The target is a TIGR01741 family protein from Bacilli, or possibly one domain of it.

Target sequence: MTFEEKLSEMYSEIANKIISMIPVEWEKVYAMAYIDEECGEVFYNYTEPSSDELFYYTSVIKKYNLLKSSFMDSVYELHDQFEELREVFIEEGLEPWTSCEFDFTKEDKLKVSFDYIDWINTEFDQLGRENYYMYKKFGVLPETEYEINKVKEIEQYIKEQEE

Starting design, a 78-residue minibinder: RDEKIVRLLTQLAERLELDPDIKASVSYDPETKILTVKIRERKGGEITDVEYVVPIERAKDVVREIPDRFDVPPFVLI

The two are predicted to dock like this:
């Protein structure tokens, strides 16, 4: 099996896993994973048909009265799949990415993007990274001035890394 | 490794405290390698205290248990 074929298979497995965790009809999924050698964080937002409203992945637990422990088991399995995906890059001798975005729609298209910023080891925490992602992806800002300022700090940090 | 675990758990504690009904703290003794995580939730006049006092190598279990009991997104220690 070629590297490209293995990636395609793993991309499908990850997308199908996320789909299995959405208990209603959906139209779009936007997922992000931050992973290094010691830890991982994964989250996603989805939309429903004919709406742009974003639903954060854990919101389904209360909204649809799911068993929290069962949903969390699925979340940990999803982490394992992203971790395995990263390992494939290492095994191929490629620089391992530190973040991975999955964007896909029910109608067809999967887009996978990687970056190499050492996110987990910055001074910015999980909430700050999620807020920055929401801002860059959707133009959505958090509610408080403190959180907004943190997003702007991350934006400046990113500009400095790209120089 | 130990410093990173403590940092990540401290960040989790700070995220927990975004809920004004929760107080959380993390401490670590590098000589004994004992990690202590304390979480107090005050809800409807009831106080719930949860305390983890574990060797730091048990941190990955603590990190998985906290999102089961409290409303925070999980992260994983590998």
């Amino acid at each position: 099996m070629t590297f490209e074929e293995k990636l395609s298979e793993m991309y499908s497995e990850i997308a199908n896993k996320i789909i299995s965790m959405i208990p209603v009809e959906w139209e779009k999924v936007y997922a992000m994973a931050y992973i290094d050698e010691e830890c991982g964080e994964v989250f996603y937002n989805y939309t429903e048909p004919s709406s742009d409203e974003l639903f954060y992945y854990t919101s389904v637990i209360k909204k649809y009265n799911l068993l929290k422990s069962s949903f969390m088991d699925s979340v940990y399995e999803l982490h394992d799949q992203f971790e395995e995906l990263r390992e494939v890059f290492i095994e191929e001798g490629l620089e391992p990415w530190t973040s991975c975005e999955f964007d896909f729609t029910k109608e067809d298209k999967l887009k996978v993007s990687f970056d190499y910023i050492d996110w987990i080891n910055t001074e910015f925490d999980q909430l700050g990274r999620e807020n920055y992602y929401m801002y860059k992806k959707f133009g959505v800002l958090p509610e408080t001035e403190y959180e907004i300022n943190k997003v702007k700090e991350i934006e400046q940090y990113i500009k400095e890394q790209e120089e | 490794r130990d410093e990173k675990i403590v940092r990540l758990l401290t960040q989790l504690a700070e995220r927990l405290e975004l809920d004004p009904d929760i107080k959380a703290s993390v401490s670590y003794d590098p000589e004994t390698k004992i990690l202590t995580v304390k979480i107090r939730e005050r809800k409807g006049g009831e106080i719930t205290d949860v305390e983890y006092v574990v060797p730091i190598e048990r941190a990955k279990d603590v990190v998985r248990e906290i999102p089961d009991r409290f409303d925070v997104p999980p992260f994983v220690l590998i």

All structures and effects on binding described here are computed, not measured, and rest on how a structure prediction model judges the interface.

Arg69Lys/Pro74Leu is expected to reduce affinity relative to the starting design, which is the first running best. Binder residue 69 only grazes target Lys68 with either side chain. Leucine at loop position 74 lies against target Met72 and Tyr76, as proline did, and binder Phe75 even gains contact with target Glu41. The contacts do not explain the decline, although proline's rigid ring may help shape the loop.

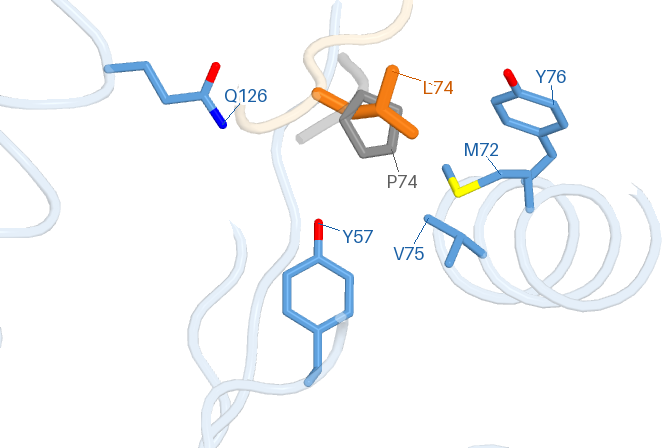
Pro74Leu beside target Met72, Val75 and Tyr76, with the old side chain gray, the new one orange and target residues blue. The close-ups each come from a single predicted structure, whose polar contacts are dashed; the text counts only contacts that most of the models share.

With Phe70Tyr/Pro74Ile, predicted affinity also falls. In the running best, the backbone of binder Phe70 hydrogen-bonds to target Lys68, while Pro74 rests on the target helix at Met72 and Tyr76. The variant cannot be placed reliably, so the fate of these contacts is unknown.

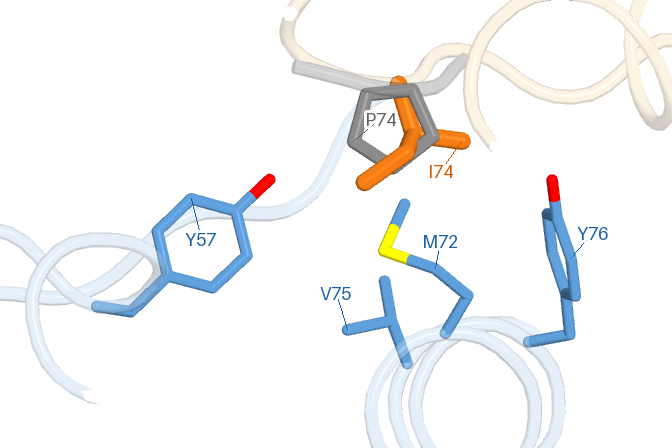
Pro74Ile with target Tyr57, Met72, Val75 and Tyr76.

Pro74Asp/Ile78Arg is expected to reduce affinity sharply, and its binding mode is uncertain. The binder's terminal Ile78 normally pairs its backbone with that of target Glu38 and lays its side chain against Glu38, Cys39 and Glu83. Arginine might seem suited to these acidic neighbours, but both mutations put charge where a nonpolar side chain sat, a plausible cost in either place.

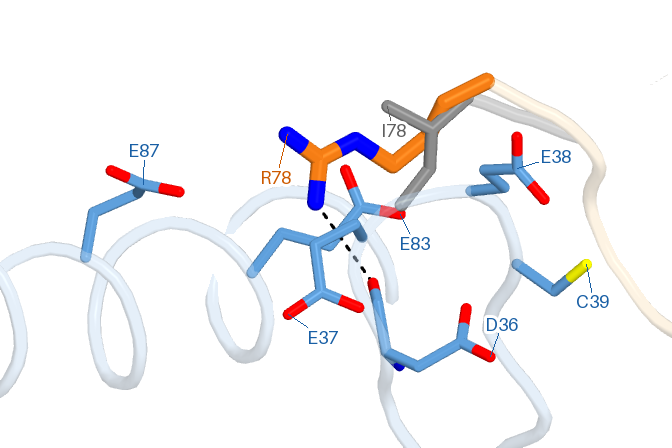
Ile78Arg among target Glu38, Cys39 and Glu83.

For Arg69Phe/Leu77Gly, the prediction is a large loss of affinity, with no dependable placement on the target. Neither original residue makes much contact: binder Arg69 skims target Lys68, and Leu77 skims target Glu38 and Cys39. However, Leu77 lies between Val76 and Ile78, which both bond to the target backbone, and a flexible glycine could loosen that stretch.

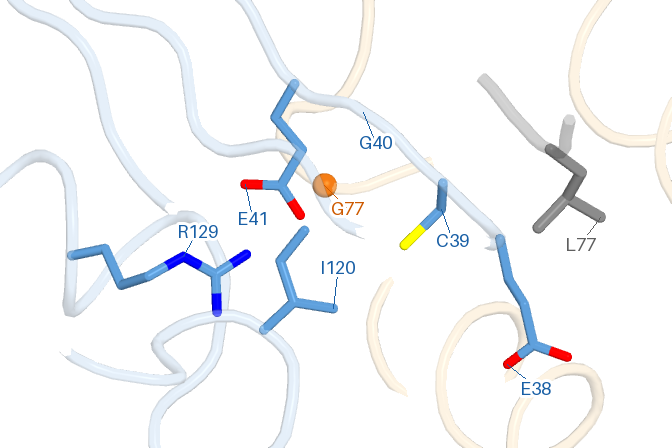
Leu77Gly near target Glu38, Cys39 and Gly40, with the variant laid onto the earlier design's pose.

Arg15Gln/Val76Tyr is expected to reduce affinity and leaves the pose in doubt. Arg15, in the binder's first helix, touches target Leu127 and forms a salt bridge with Glu130 that neutral glutamine cannot make. Binder Val76 pairs its backbone with target Gly40 and nestles against target Tyr76 and His79, where an aromatic ring may be too large.

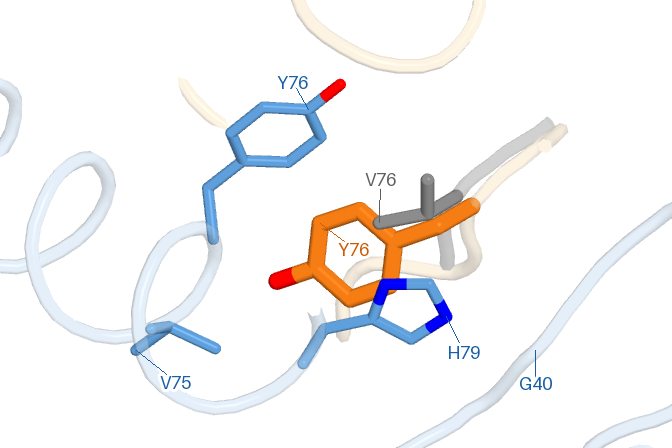
Val76Tyr with target Gly40, Val75, Tyr76 and His79.

Arg1Met/Val63Tyr lowers predicted affinity considerably, and no reliable complex emerges. Methionine lacks the charge with which binder Arg1 forms a salt bridge to target Glu38. Val63, in the binder's second helix, has only glancing contact with target Tyr76, so any harm from the bulkier tyrosine might arise within the binder itself.

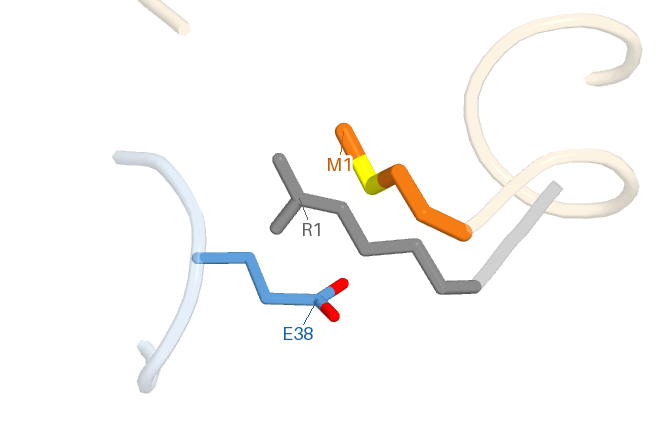
Arg1Met beside target Glu38.

Phe70Leu/Phe75Ile is expected to reduce affinity. Binder Phe70 engages target Lys68 through its backbone, and Phe75 merely brushes target Gly40, Glu41, His79 and Gln126. These contacts reveal no need for aromatic rings, and with the variant's pose unresolved, the cause remains open.

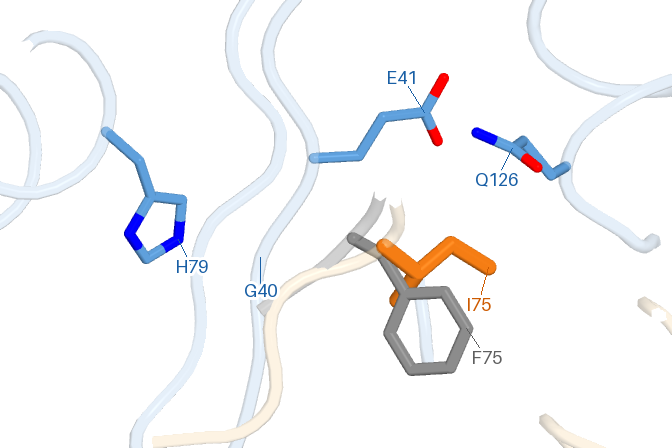
Phe75Ile with target Gly40, Glu41, His79 and Gln126.

Arg7His/Pro74Gly brings a steep drop in expected affinity and an uncertain pose. Binder Arg7 hydrogen-bonds to target Asn121 and the backbone of Ile120, which the shorter histidine may not reach. Glycine at binder position 74 offers no side chain to target Met72 and Tyr76, and should also make the loop more mobile.

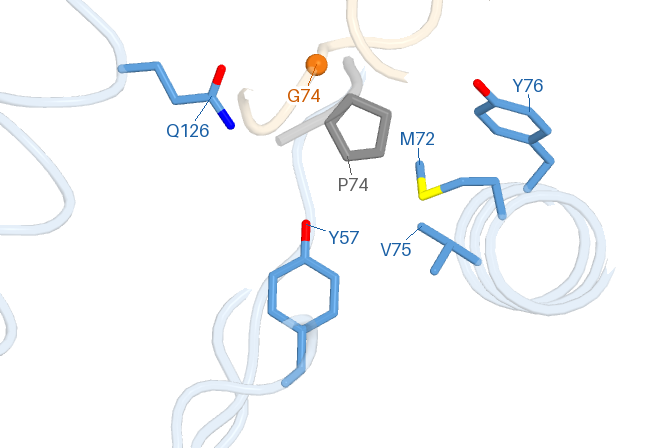
Pro74Gly near target Met72, Val75 and Tyr76.

Phe75Trp/Val76Met is expected to reduce affinity greatly. Both side chains grow, just where the binder's backbone meets target Gly40 and its valine fits against target Tyr76 and His79. Crowding is a reasonable inference, but the variant has no trustworthy pose in which to check it.

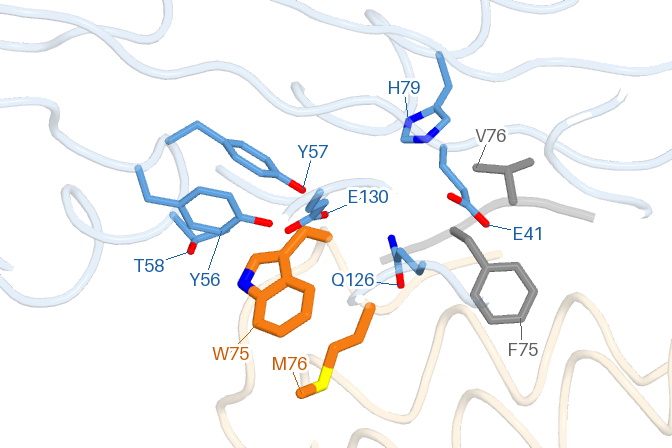
Val76Met and Phe75Trp with target Glu41, Tyr57, His79 and Gln126, the variant laid onto the earlier design's pose.

Leu9Val/Asp68Tyr is expected to enhance affinity greatly, and becomes the running best. Binder position 9 makes no lasting contact with the target before or after. Asp68, in the binder's second helix, only skirted target Lys68 and Met72, whereas tyrosine lies against target Ser69, Met72 and Tyr76 and hydrogen-bonds to Asp73. Binder Phe75 also gains contact with target Glu41. A broad ring with a polar tip suits this mix of nonpolar surface and acidic side chain, making tyrosine the likelier contributor, although it is not tested alone.

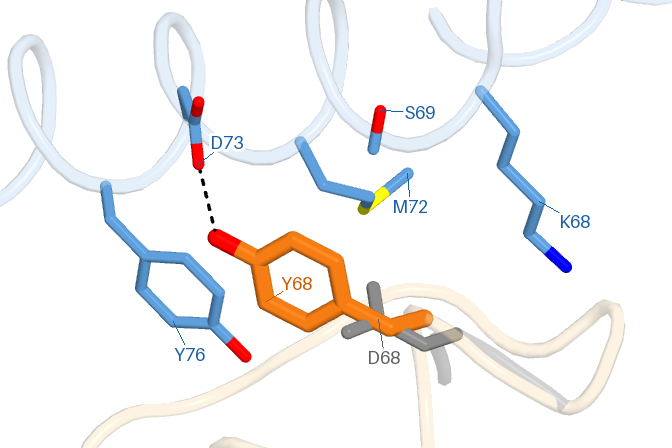
Asp68Tyr with target Lys68, Ser69, Met72, Asp73 and Tyr76.

Arg64Leu/Tyr68Phe cuts predicted affinity severely against this new running best. Lacking the hydroxyl, binder Phe68 has no bond to target Asp73; it keeps Met72 but leaves Ser69 and Tyr76 for target Lys68. The backbone bonds from binder Pro67 and Phe70 to that lysine disappear, although Phe68 forms one of its own. Binder Leu64 still touches target Tyr76, but without the backbone hydrogen bond made by Arg64. The hydroxyl may hold the ring in place, yet the leucine could also account for the decline.

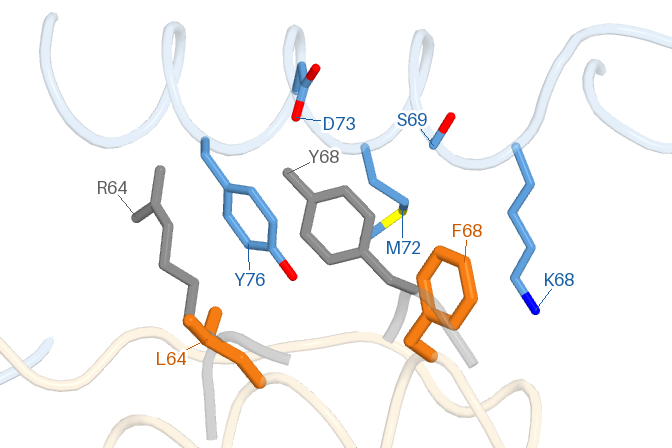
Tyr68Phe and Arg64Leu with target Lys68, Met72, Asp73 and Tyr76.

Glu14Arg/Leu77Ile is expected to enhance affinity, and both mutations join the running best. Binder Glu14 sat close to target Asp125, one negative charge beside another. Arginine makes no persistent contact, so any benefit there probably comes from relieving repulsion. Binder Ile77 grazes target Glu38 and Cys39 just as leucine did, though its β-branched side chain may favor an extended backbone.

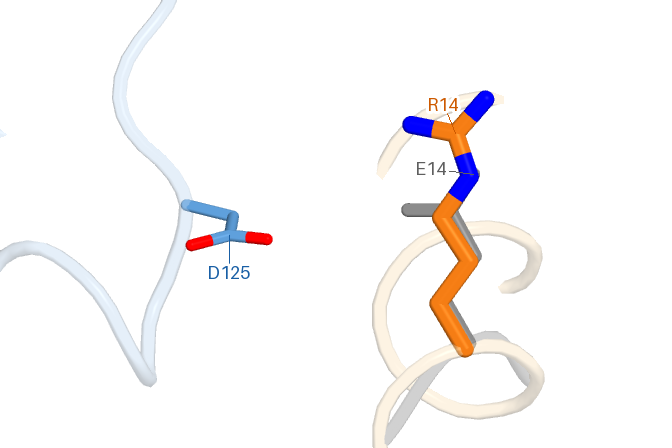
Glu14Arg near target Asp125.

With Pro67Ala/Phe75Met, expected affinity falls a long way. Binder Ala67 loses proline's backbone bond to target Lys68, and Met75 only brushes target Glu41 and Gln126, against which phenylalanine now rests. The changes extend further: binder Tyr68 gives up target Met72 and Asp73 for Lys68, and binder Arg64 loses its backbone bond to target Tyr76. Pro67 may therefore help position its neighbours.

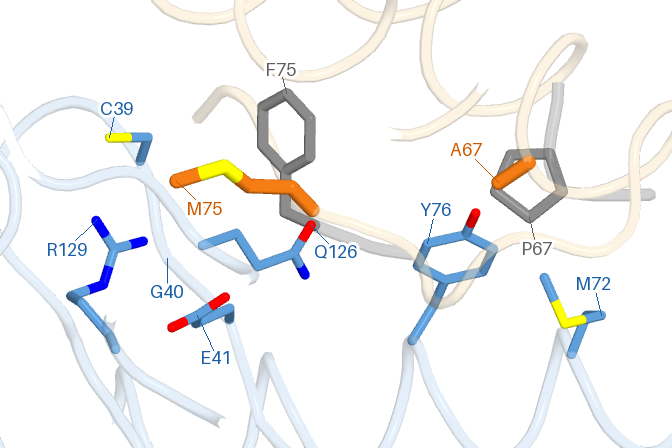
Phe75Met and Pro67Ala with target Glu41, Met72, Tyr76 and Gln126.

Pro74Tyr/Val76Ala is expected to reduce affinity substantially. Binder Tyr74 keeps proline's contacts with target Val75 and Tyr76 and its backbone bond to Gln126, but exchanges Met72 for Val42. Binder Ala76 still pairs with target Gly40, yet no longer reaches Tyr76 or His79. The backbone bonds at these positions survive, which suggests that side-chain fit matters as well.

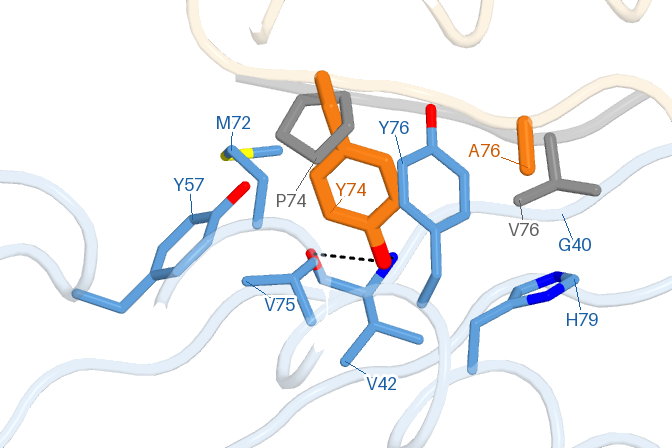
Pro74Tyr and Val76Ala with target Val42, Met72, Tyr76 and His79.

Arg69His/Phe70Pro causes a large predicted loss of affinity, and the binder cannot be positioned with confidence. Binder Arg69 has little contact to lose. Proline at position 70, however, restricts a backbone that hydrogen-bonds to target Lys68, and might distort the loop as it leaves the second helix.

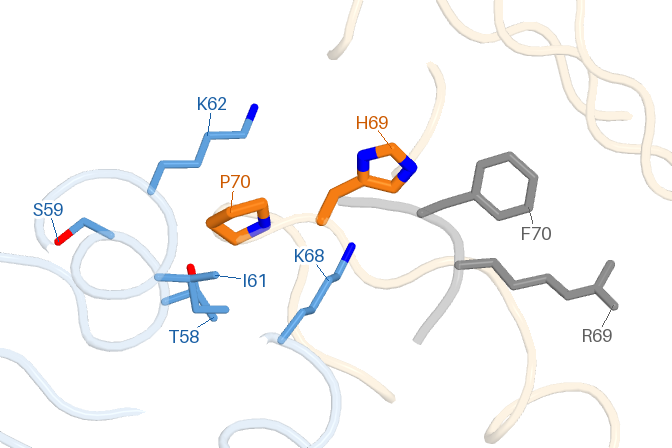
Phe70Pro and Arg69His near target Lys62 and Lys68, with the variant laid onto the earlier design's pose.

Lys43Tyr/Phe75Leu is expected to leave affinity essentially unchanged, and is not carried forward. Tyrosine removes the positive charge that Lys43, on the binder's second strand, held near target Lys62, but finds no stable contact. Binder Leu75 keeps target Gln126 and loses Glu41. A small gain and loss may cancel, or neither may matter much; in this pairing, at least, position 75 can do without a ring.

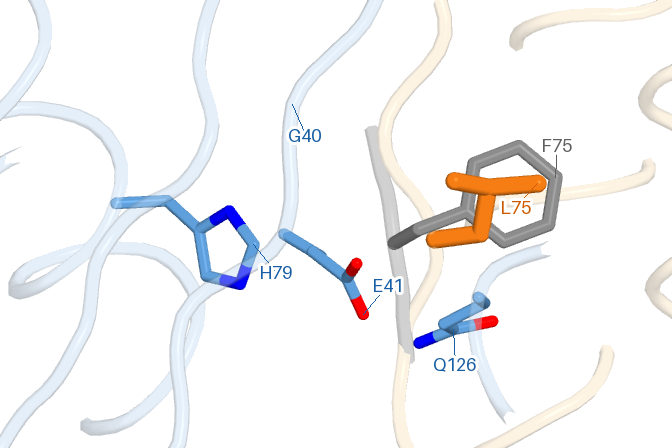
Phe75Leu with target Gly40, Glu41, His79 and Gln126.

For Arg64Leu/Ile78Val, affinity is predicted to be much lower. Binder Val78 retains its backbone pairing and side-chain contact with target Glu38 but, one carbon shorter, loses Cys39 and Glu83. This time binder Leu64 keeps both its contact and its backbone bond with target Tyr76. Elsewhere, binder Lys4 and Arg15 lose close contact with target Glu38 and Gln126, respectively. The bond from binder Pro67 to target Lys68 also vanishes, as in the other Arg64Leu variant, so the shorter valine may not be the whole explanation.

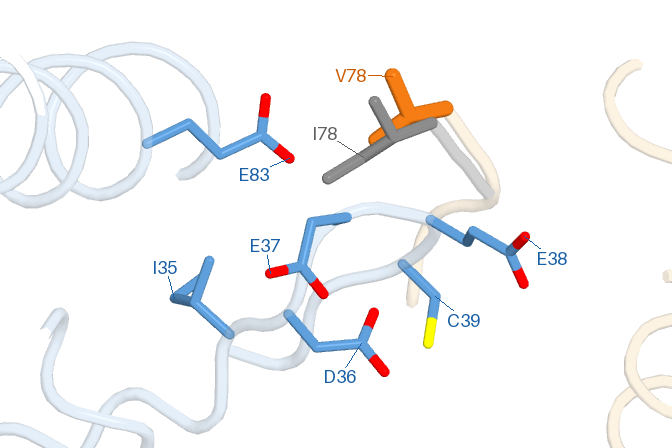
Ile78Val with target Glu38, Cys39 and Glu83.

Pro67His/Tyr68Arg is expected to reduce affinity markedly. Binder Arg68 forms a salt bridge with target Asp73 but abandons the ring's contacts with Ser69, Met72 and Tyr76. Binder His67 hydrogen-bonds to target Tyr76 in place of proline's backbone bond to Lys68. Farther away, binder Arg15, Leu18 and Pro73 lose their interactions with target Glu130, Leu127 and Tyr56, respectively. The new polar bonds apparently cannot make up for these losses.

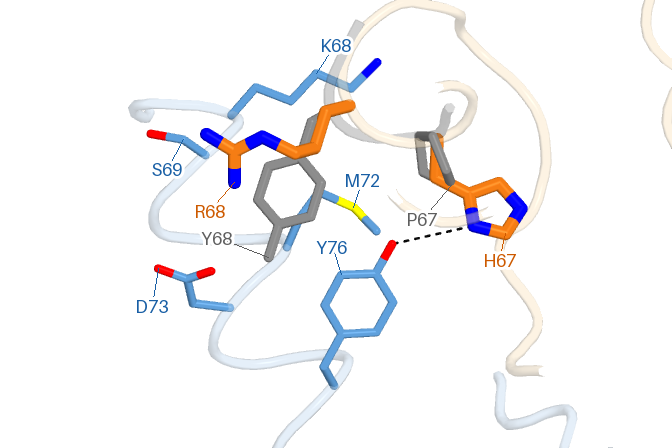
Tyr68Arg and Pro67His with target Lys68, Met72, Asp73 and Tyr76.

The overall best design carries Leu9Val/Glu14Arg/Asp68Tyr/Leu77Ile. Its interface is modelled with confidence, and its expected affinity is far above that of the starting design.

Final sequence: RDEKIVRLVTQLARRLELDPDIKASVSYDPETKILTVKIRERKGGEITDVEYVVPIERAKDVVREIPYRFDVPPFVII

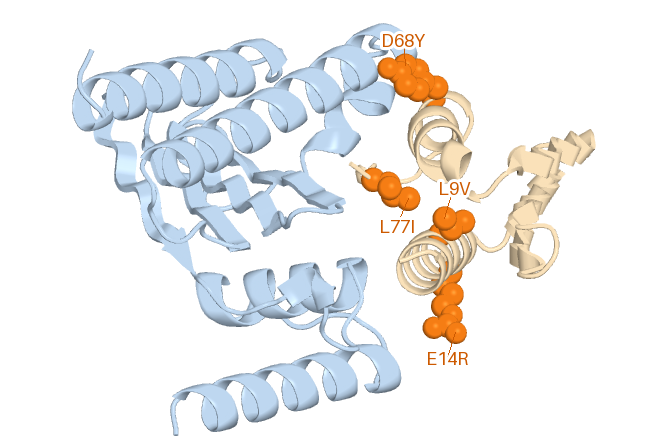
The whole final complex, with the target pale blue, the binder pale orange and side chains that differ from the start as orange spheres.

Because the mutations come in pairs, preferences at single positions remain inferences. The predictions favor a binder that covers the target helix at Met72 and Tyr76. Tyrosine at binder position 68 supplies both a ring for that surface and a donor for target Asp73, while phenylalanine and arginine each offer only part of this. Arg64 and Pro67 are best kept beside it, along with Phe70, whose backbone joins that of Pro67 in engaging target Lys68.

In the binder's terminal loop, the predictions favor proline at 74, valine at 76 and isoleucine at 78: nonpolar side chains of closely matched size, with the backbone at 76 and 78 paired to target Gly40 and Glu38. Position 75 accommodates phenylalanine or, apparently, leucine, and isoleucine suits position 77. On the first helix, the modelled interface uses positive charges, with binder Lys4 meeting target Asp36 and Glu38 and binder Arg15 meeting Glu130, while binder Leu8 and Leu18 cover target Cys39 and Leu127.

The predictions argue against an acidic residue facing target Asp125, against glycine or charge at the loop's nonpolar positions, against replacing Pro67 or Pro74, and against enlarging or trimming the side chains at binder positions 76 and 78.